# Reading the interface between a minibinder and an ASCH domain protein

The starting design is a 94-residue minibinder that lays a strand along a strand of its target, an ASCH domain protein from Alphaproteobacteria. Two binder helices cover a neighbouring hydrophobic patch, and an arginine-rich tail reaches the target's helices.

Target sequence: MIEGDPCLRTLFLAKAIWEELDEETWNDPQLGVRYGQLEADFDRYVTGDTIPIGMDPYGKGDGAFMARIDPPHLGIWTIRSVAPKPAIRVFGAFCEPDLFVGLITRVRRDLGGPGSREWANAREDAIQRWDNLFPGHTRLTGGSLDDFFLQKAIIV

Starting binder: RRRRRSFRDGNLDPNDEEELAALEAGDADDPDEQFLRNSARFFRSQRARLRAALRAAGGDGDDEDVDEAIAEQVREQAERLADNIEIVLPAPPP

Here is the predicted structure of the unmutated complex.
Amino acid sequence: MIEGDPCLRTLFLAKAIWEELDEETWNDPQLGVRYGQLEADFDRYVTGDTIPIGMDPYGKGDGAFMARIDPPHLGIWTIRSVAPKPAIRVFGAFCEPDLFVGLITRVRRDLGGPGSREWANAREDAIQRWDNLFPGHTRLTGGSLDDFFLQKAIIV
Amino acid sequence: RRRRRSFRDGNLDPNDEEELAALEAGDADDPDEQFLRNSARFFRSQRARLRAALRAAGGDGDDEDVDEAIAEQVREQAERLADNIEIVLPAPPP
Repeated sequence: MIEGDPCLRTLFLAKAIWEELDEETWNDPQLGVRYGQLEADFDRYVTGDTIPIGMDPYGKGDGAFMARIDPPHLGIWTIRSVAPKPAIRVFGAFCEPDLFVGLITRVRRDLGGPGSREWANAREDAIQRWDNLFPGHTRLTGGSLDDFFLQKAIIV
Repeated sequence: RRRRRSFRDGNLDPNDEEELAALEAGDADDPDEQFLRNSARFFRSQRARLRAALRAAGGDGDDEDVDEAIAEQVREQAERLADNIEIVLPAPPP
């Protein structure tokens, strides 16, 4: 038995995520290539690879593969698929350590700067989709990296 | 390229606790086994959370009544997930 094998993380995706991307792809032929890279980023997560994490107070999210967004108590995170352009954010939340649910997808340039209305709207849309899918179920929260990841996550 | 599987493809009974426990405890050496183990882990976690919530709400009820209420809620959750959620599987090795 090899250390870390067969350690896998779990990724659930709301089916609507792909419908939103498919509309964007129809209008931009380069999004098909971009979509393929997003799937490769999902593979990185589920294979249990080492992933850099942005999580206040320790990291700002520069270079992070996943980052928790403000406010921390709402339990909303993004997967950051940064290249090729346009960069994509998958907003979601954890059910359990290493069990992430991707809820909505946004193109990064449409979100504006930090603290923008567009960021707040995406967060709220993700929360509403969670509540529709998991009524009565609280999203995972916590102050430590180990509250969310069982292995190979590092603060950046 | 993409490997996604409907949550329903596992065909797990979310209330068959013996089966779910066996899946969670077993080895999961490939993506299909990991899919089933992660689905089972989720359902067991849901049952535990619902049991704790019912008991915190003053449920001194008989364990059979608590188990029946949990089973009903877990079935409803499973049906909602089956139509709305996909599980991403790892890519096969090159």

Every structure and outcome here is computed, and none comes from a binding measurement. Each candidate is built on and compared with the best design so far, called the reference. Residues belong to the binder unless marked as the target's.

## N84D

Asn84, in helix 3, rests against target Leu133 and shares a backbone hydrogen bond with target Lys15. What does a negative charge do here?

The change is predicted to be harmless. Aspartate keeps both contacts, probably because it closely matches asparagine in shape. The reference stays.

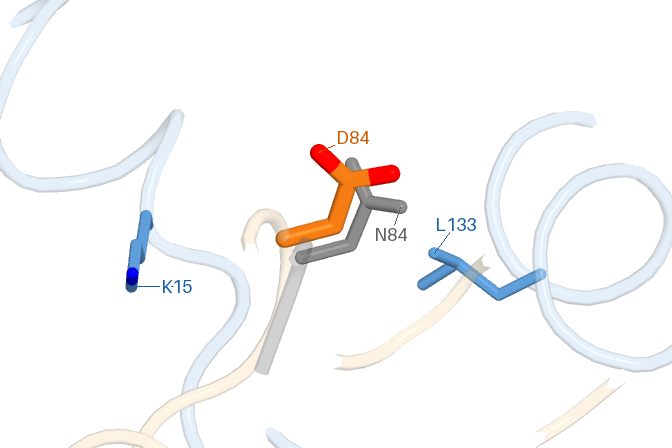
N84D beside target Lys15 and Leu133, with the old side chain gray, the new one orange and target residues blue. These views use one predicted model apiece and draw its polar contacts as dashes; the discussion ignores those that don't recur across predictions.

## R2Q

Arg2, in the tail, lies against target Trp18 and forms a salt bridge with target Glu39. How does neutral glutamine compare?

It scores level with the reference and is not kept. Gln2 only grazes target Glu39, suggesting that the arginine's contacts contribute little.

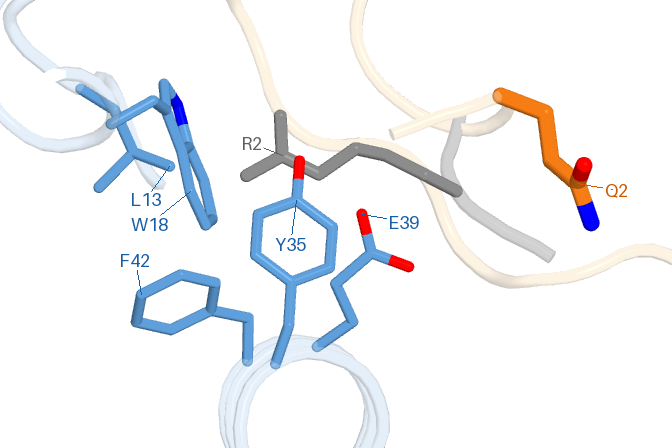
R2Q near target Trp18, Tyr35 and Glu39.

## R1K, R2N and R37I

Unlike Arg2, neither Arg1 in the tail nor Arg37 in helix 2 has a steady target partner. What if all three are replaced?

The prediction hardly moves, so the reference stands. None of the new residues holds the target, again suggesting that Arg2's salt bridge is dispensable.

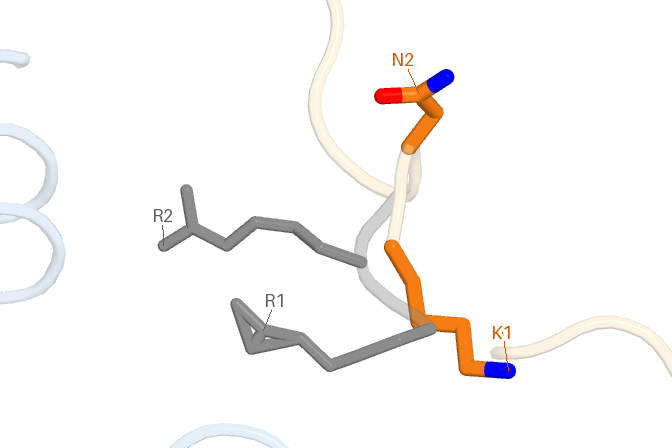
R2N and R1K, with the old binder laid onto the new pose and no target residue close enough to draw.

## A28G and L89E

Both positions lie in loops: Ala28 makes no steady contact, while Leu89 brushes target Asp43 and Val46. How do glycine and glutamate fare?

This candidate underperforms in silico. Glu89 brushes the same residues, and Pro90 loses its packing against target Val46. Repulsion from target Asp43 or a looser loop at Gly28 could be responsible.

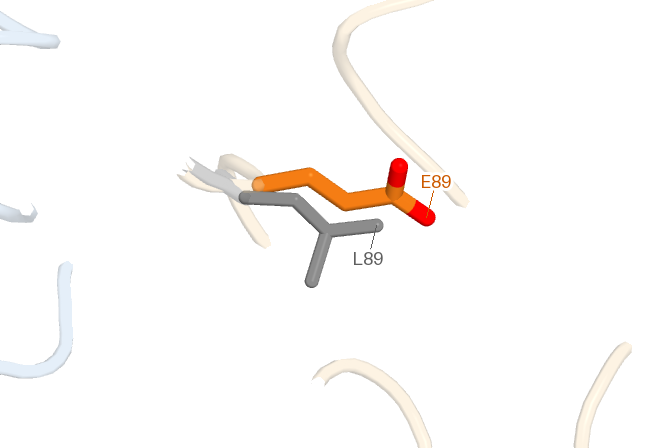
L89E, with no target residue close enough to draw.

## R41Y and F42Q

In helix 2, Arg41 skims target Glu96, Pro97 and Leu150, while Phe42 nestles against target Cys95, Leu99 and Phe134. What follows from tyrosine and glutamine here?

The candidate scores far below the reference, and its placement on the target is uncertain. A polar group facing the hydrophobic patch is a plausible cause, though R41Y may contribute.

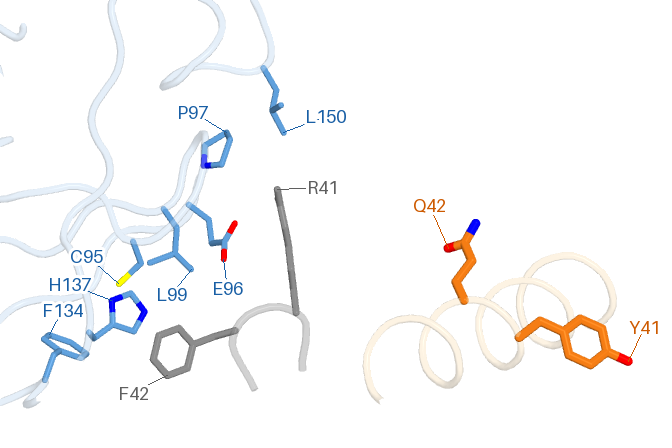
F42Q and R41Y laid onto the earlier pose, near target Cys95, Glu96, Leu99 and Phe134.

## Q46E

Gln46, in helix 2, hydrogen-bonds to target His137. What happens with its acidic counterpart?

The change is expected to enhance affinity and joins the reference. Glu46 only grazes target His137, while Arg49 now packs against that histidine and loses its bond to the backbone of target Cys95. Glutamate might help position Arg49, but the contacts do not clearly explain the gain.

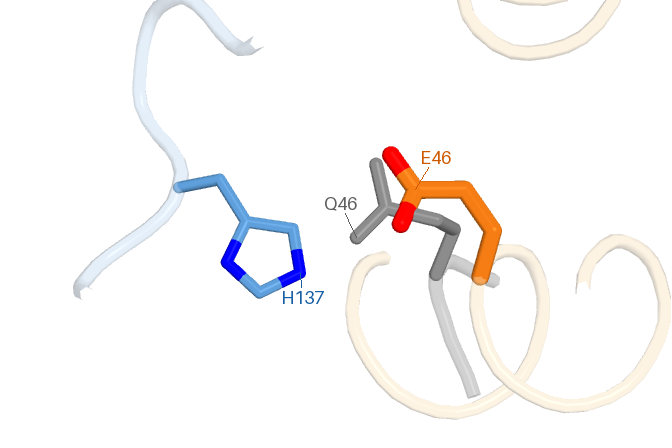
Q46E beside target His137.

## F42R, R80M and I85G

Phe42 now touches target Phe12, Leu99 and Phe134. Arg80, in helix 3, meets target Leu133 and Pro135, and Ile85, in the strand, meets target Phe12 and Ala14. What does replacing all three do?

The result is predicted to be very harmful, and no reliable pose emerges. Burying a charge, losing Arg80's hydrogen bond and stripping a strand side chain could each contribute.

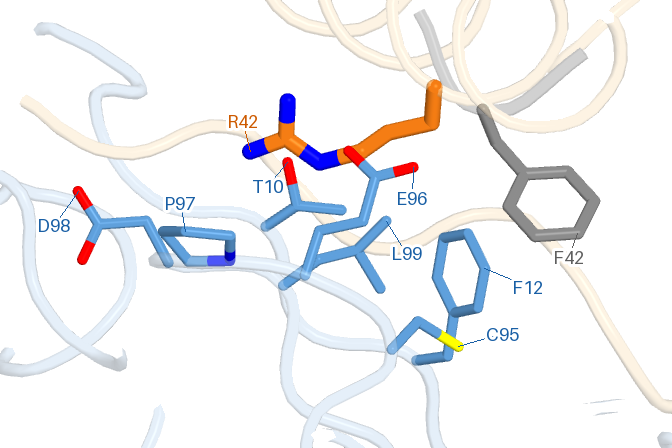
F42R laid onto the earlier pose, near target Phe12, Cys95 and Leu99.

## R37T

Arg37 has no lasting contact with the target. Does threonine at this helix position matter?

The candidate scores about the same and is set aside. Thr37 also finds no partner, which, like the earlier isoleucine, suggests a tolerant position.

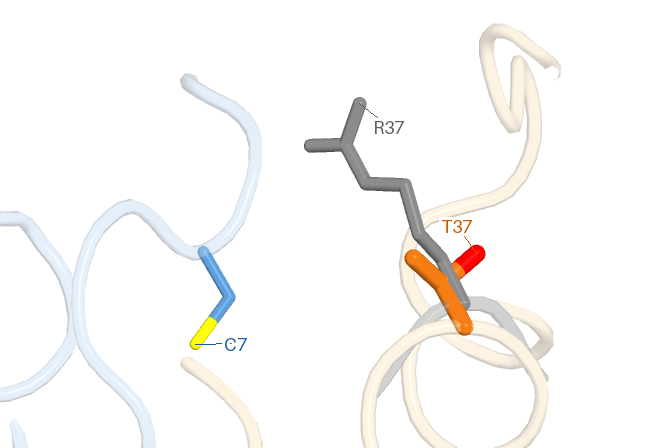
R37T near target Cys7.

## R4H and A78Y

Arg4, in the tail, lies on target Trp18 and pairs with target Glu39; Ala78, in helix 3, has no steady contact. How do histidine and tyrosine compare?

Together they outperform the reference in silico, and both carry forward. His4 keeps the packing and hydrogen-bonds to target Glu39, Arg1 gains contacts with target Trp18 and Glu39, and Tyr78 stays off the interface. The tail may sit better, or tyrosine may support the fold.

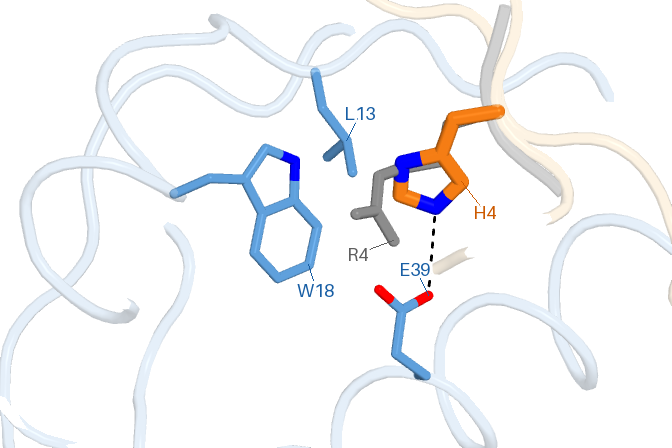
R4H near target Leu13, Trp18 and Glu39.

## E18D, A82E and E86L

Glu18, in helix 1, has no target partner. The backbone of Ala82, in helix 3, bonds to target Lys15. Glu86, in the strand, pairs with target Leu13, touches target Lys15 and hydrogen-bonds to target Trp18. What comes of changing them together?

Affinity is expected to fall. Asp18 and Glu82 make no steady contact, while Leu86 keeps the strand pairing and trades its bond to target Trp18 for packing. Lost hydrogen bonds, including the tail's to target Glu39, may explain it.

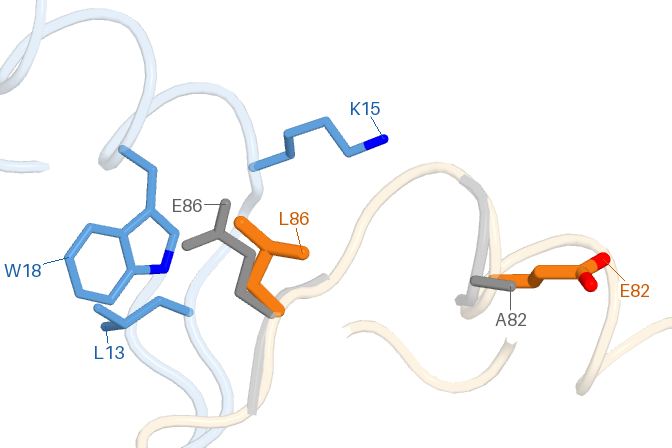
E86L and A82E near target Leu13, Lys15 and Trp18.

## N84Q

Asn84 still meets target Lys15 and Leu133. What does an extra methylene group do?

Glutamine scores below the reference. It keeps both contacts, but Ala82 loses its bond to target Lys15. Since aspartate is tolerated, length seems to matter more here than charge.

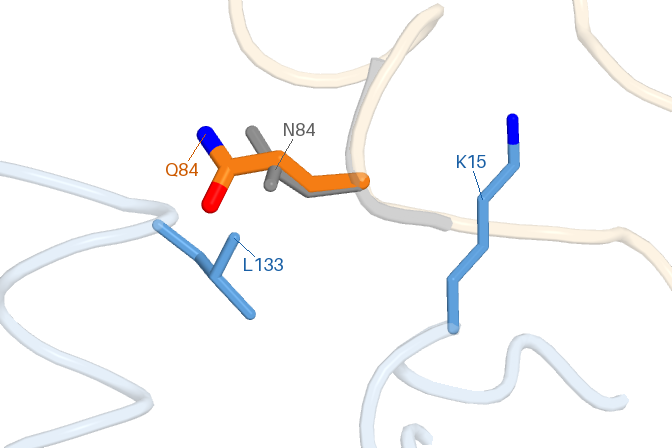
N84Q beside target Lys15 and Leu133.

## I85W

Ile85 sits among target Phe12, Ala14 and Leu133. How does this site receive tryptophan?

The candidate underperforms badly in silico. Trp85 keeps those partners and adds target Leu13, Val101, Gly102 and Leu103, while the tail loses contacts. Touching more need not mean fitting better: the bulky ring probably strains a snug site.

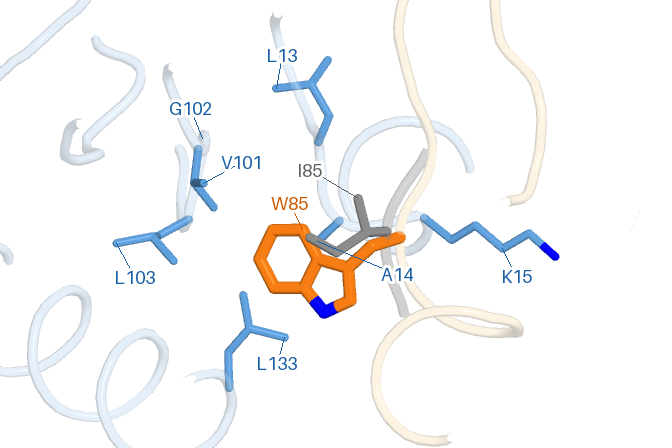
I85W among target Leu13, Ala14, Val101, Leu103 and Leu133.

## R1L, F42W and I85L

Arg1 touches target Trp18 and Glu39, while Phe42 and Ile85 both press on target Phe12 and nearby hydrophobic residues. What if every replacement is hydrophobic?

The combination is expected to reduce affinity sharply. Leu1 lets go, although Trp42 adds target Cys95 and Leu85 adds target Val101. Side-chain shape may matter as well as hydrophobicity, but no single change can be blamed.

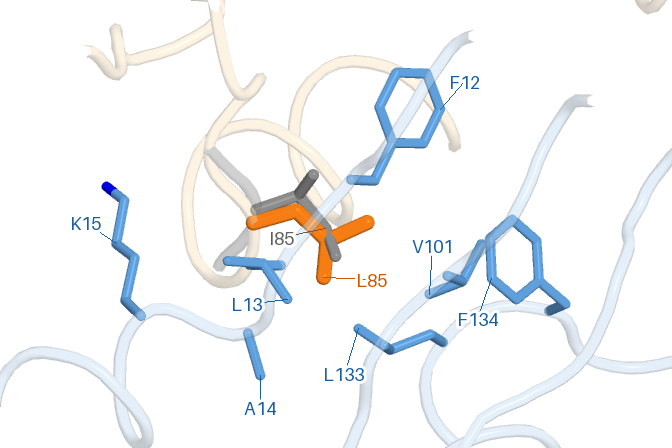
I85L among target Phe12, Ala14, Val101 and Leu133.

## R49T and I85V

Arg49, in helix 2, bonds to the backbone of target Gly136 and leans on target His137; Ile85 touches target Phe12, Ala14 and Leu133. How do smaller side chains fare?

They are predicted to be harmful together. Thr49 has no steady contact and Val85 loses target Ala14, so either may lack the necessary reach.

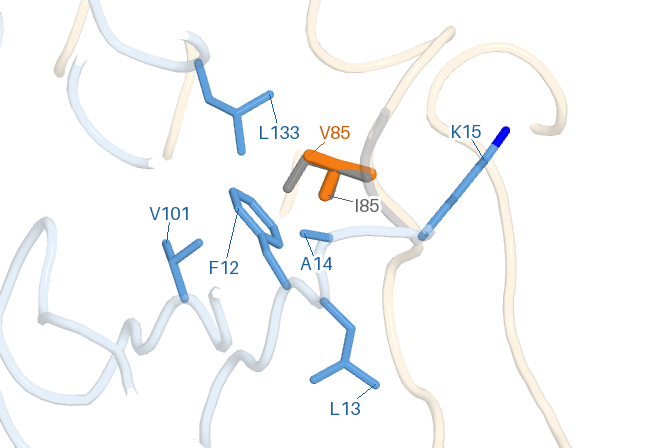
I85V near target Phe12, Ala14 and Leu133.

## N38E

Asn38, in helix 2, only brushes target Thr10 in this reference. What does the longer, charged glutamate bring?

It scores below the reference. Glu38 hydrogen-bonds to target Thr10, but Gln34 leaves target Leu8 and Arg1 loses its contacts. The new bond may not repay the cost of partly removing a charge from water.

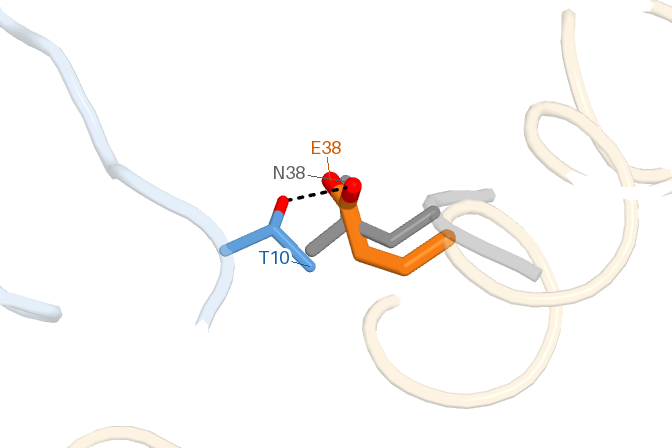
N38E beside target Thr10.

## D65E, E86V and I87Y

Asp65, in helix 3, has no steady contact. Along the strand, Glu86 meets target Leu13, Lys15 and Trp18, and Ile87 meets target Phe12. What do these changes do together?

The candidate scores above the reference and replaces it. Val86 keeps the backbone pairing and packs against target Leu13, Lys15 and Trp18, Tyr87 spans target Thr10 and Phe12, and Glu65 remains unengaged. Valine's preference for strands and tyrosine's broad ring may both help.

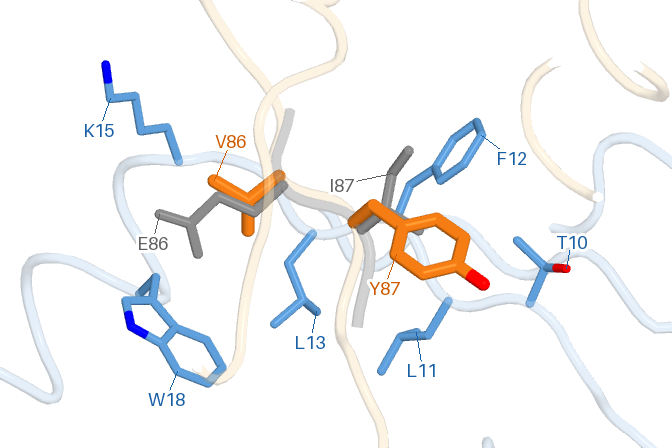
E86V and I87Y along target Thr10, Phe12, Leu13, Lys15 and Trp18.

## R1K

Arg1 no longer holds the target steadily. Does lysine alter anything?

The change is predicted to be harmless but is not adopted. Lys1 is equally unattached, as expected of a mobile chain end.

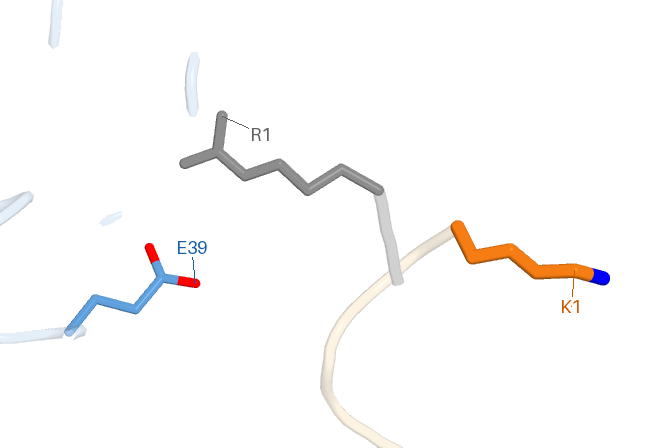
R1K near target Glu39.

## What this target wants from a binder

The best design carries R4H, Q46E, D65E, A78Y, E86V and I87Y. It scores far above the start, with a confidently predicted interface.

Final binder: RRRHRSFRDGNLDPNDEEELAALEAGDADDPDEQFLRNSARFFRSERARLRAALRAAGGDGDDEEVDEAIAEQVREQYERLADNIVYVLPAPPP

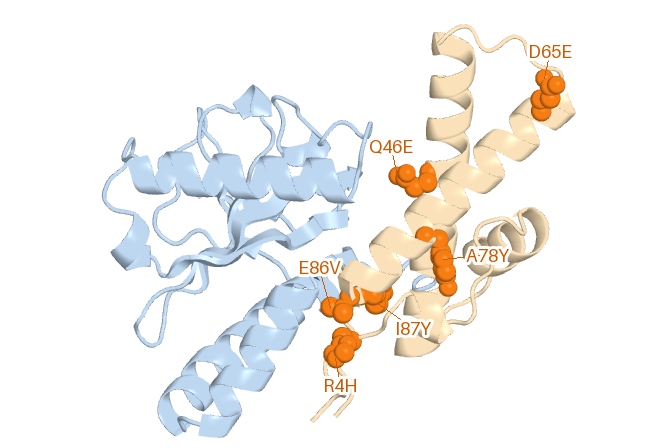
The final complex, with the target pale blue, the binder pale orange and side chains that differ from the start as orange spheres.

The predictions favor backbone pairing from Asn84, Val86 and Val88 to target Lys15, Leu13 and Leu11. Along this stretch they prefer a short polar residue at 84, isoleucine at 85, and valine with tyrosine at 86 and 87, a pair tested only alongside D65E.

Phe42 and Leu81 cover the hydrophobic patch around target Phe134. At its rim, the predictions favor glutamate at 46 and retain the long Arg49 and Arg80, which reach the target's backbone. In the tail, Arg3 and His4 lie against target Trp18, while positions 1 and 2 appear tolerant, as does 37 in helix 2.

The predictions argue against tryptophan at 85, glutamine at 84 and glutamate at 38. Replacing Phe42, shortening Arg49 or Ile85, and placing an acid at 89 also look risky, though each is seen only alongside other changes.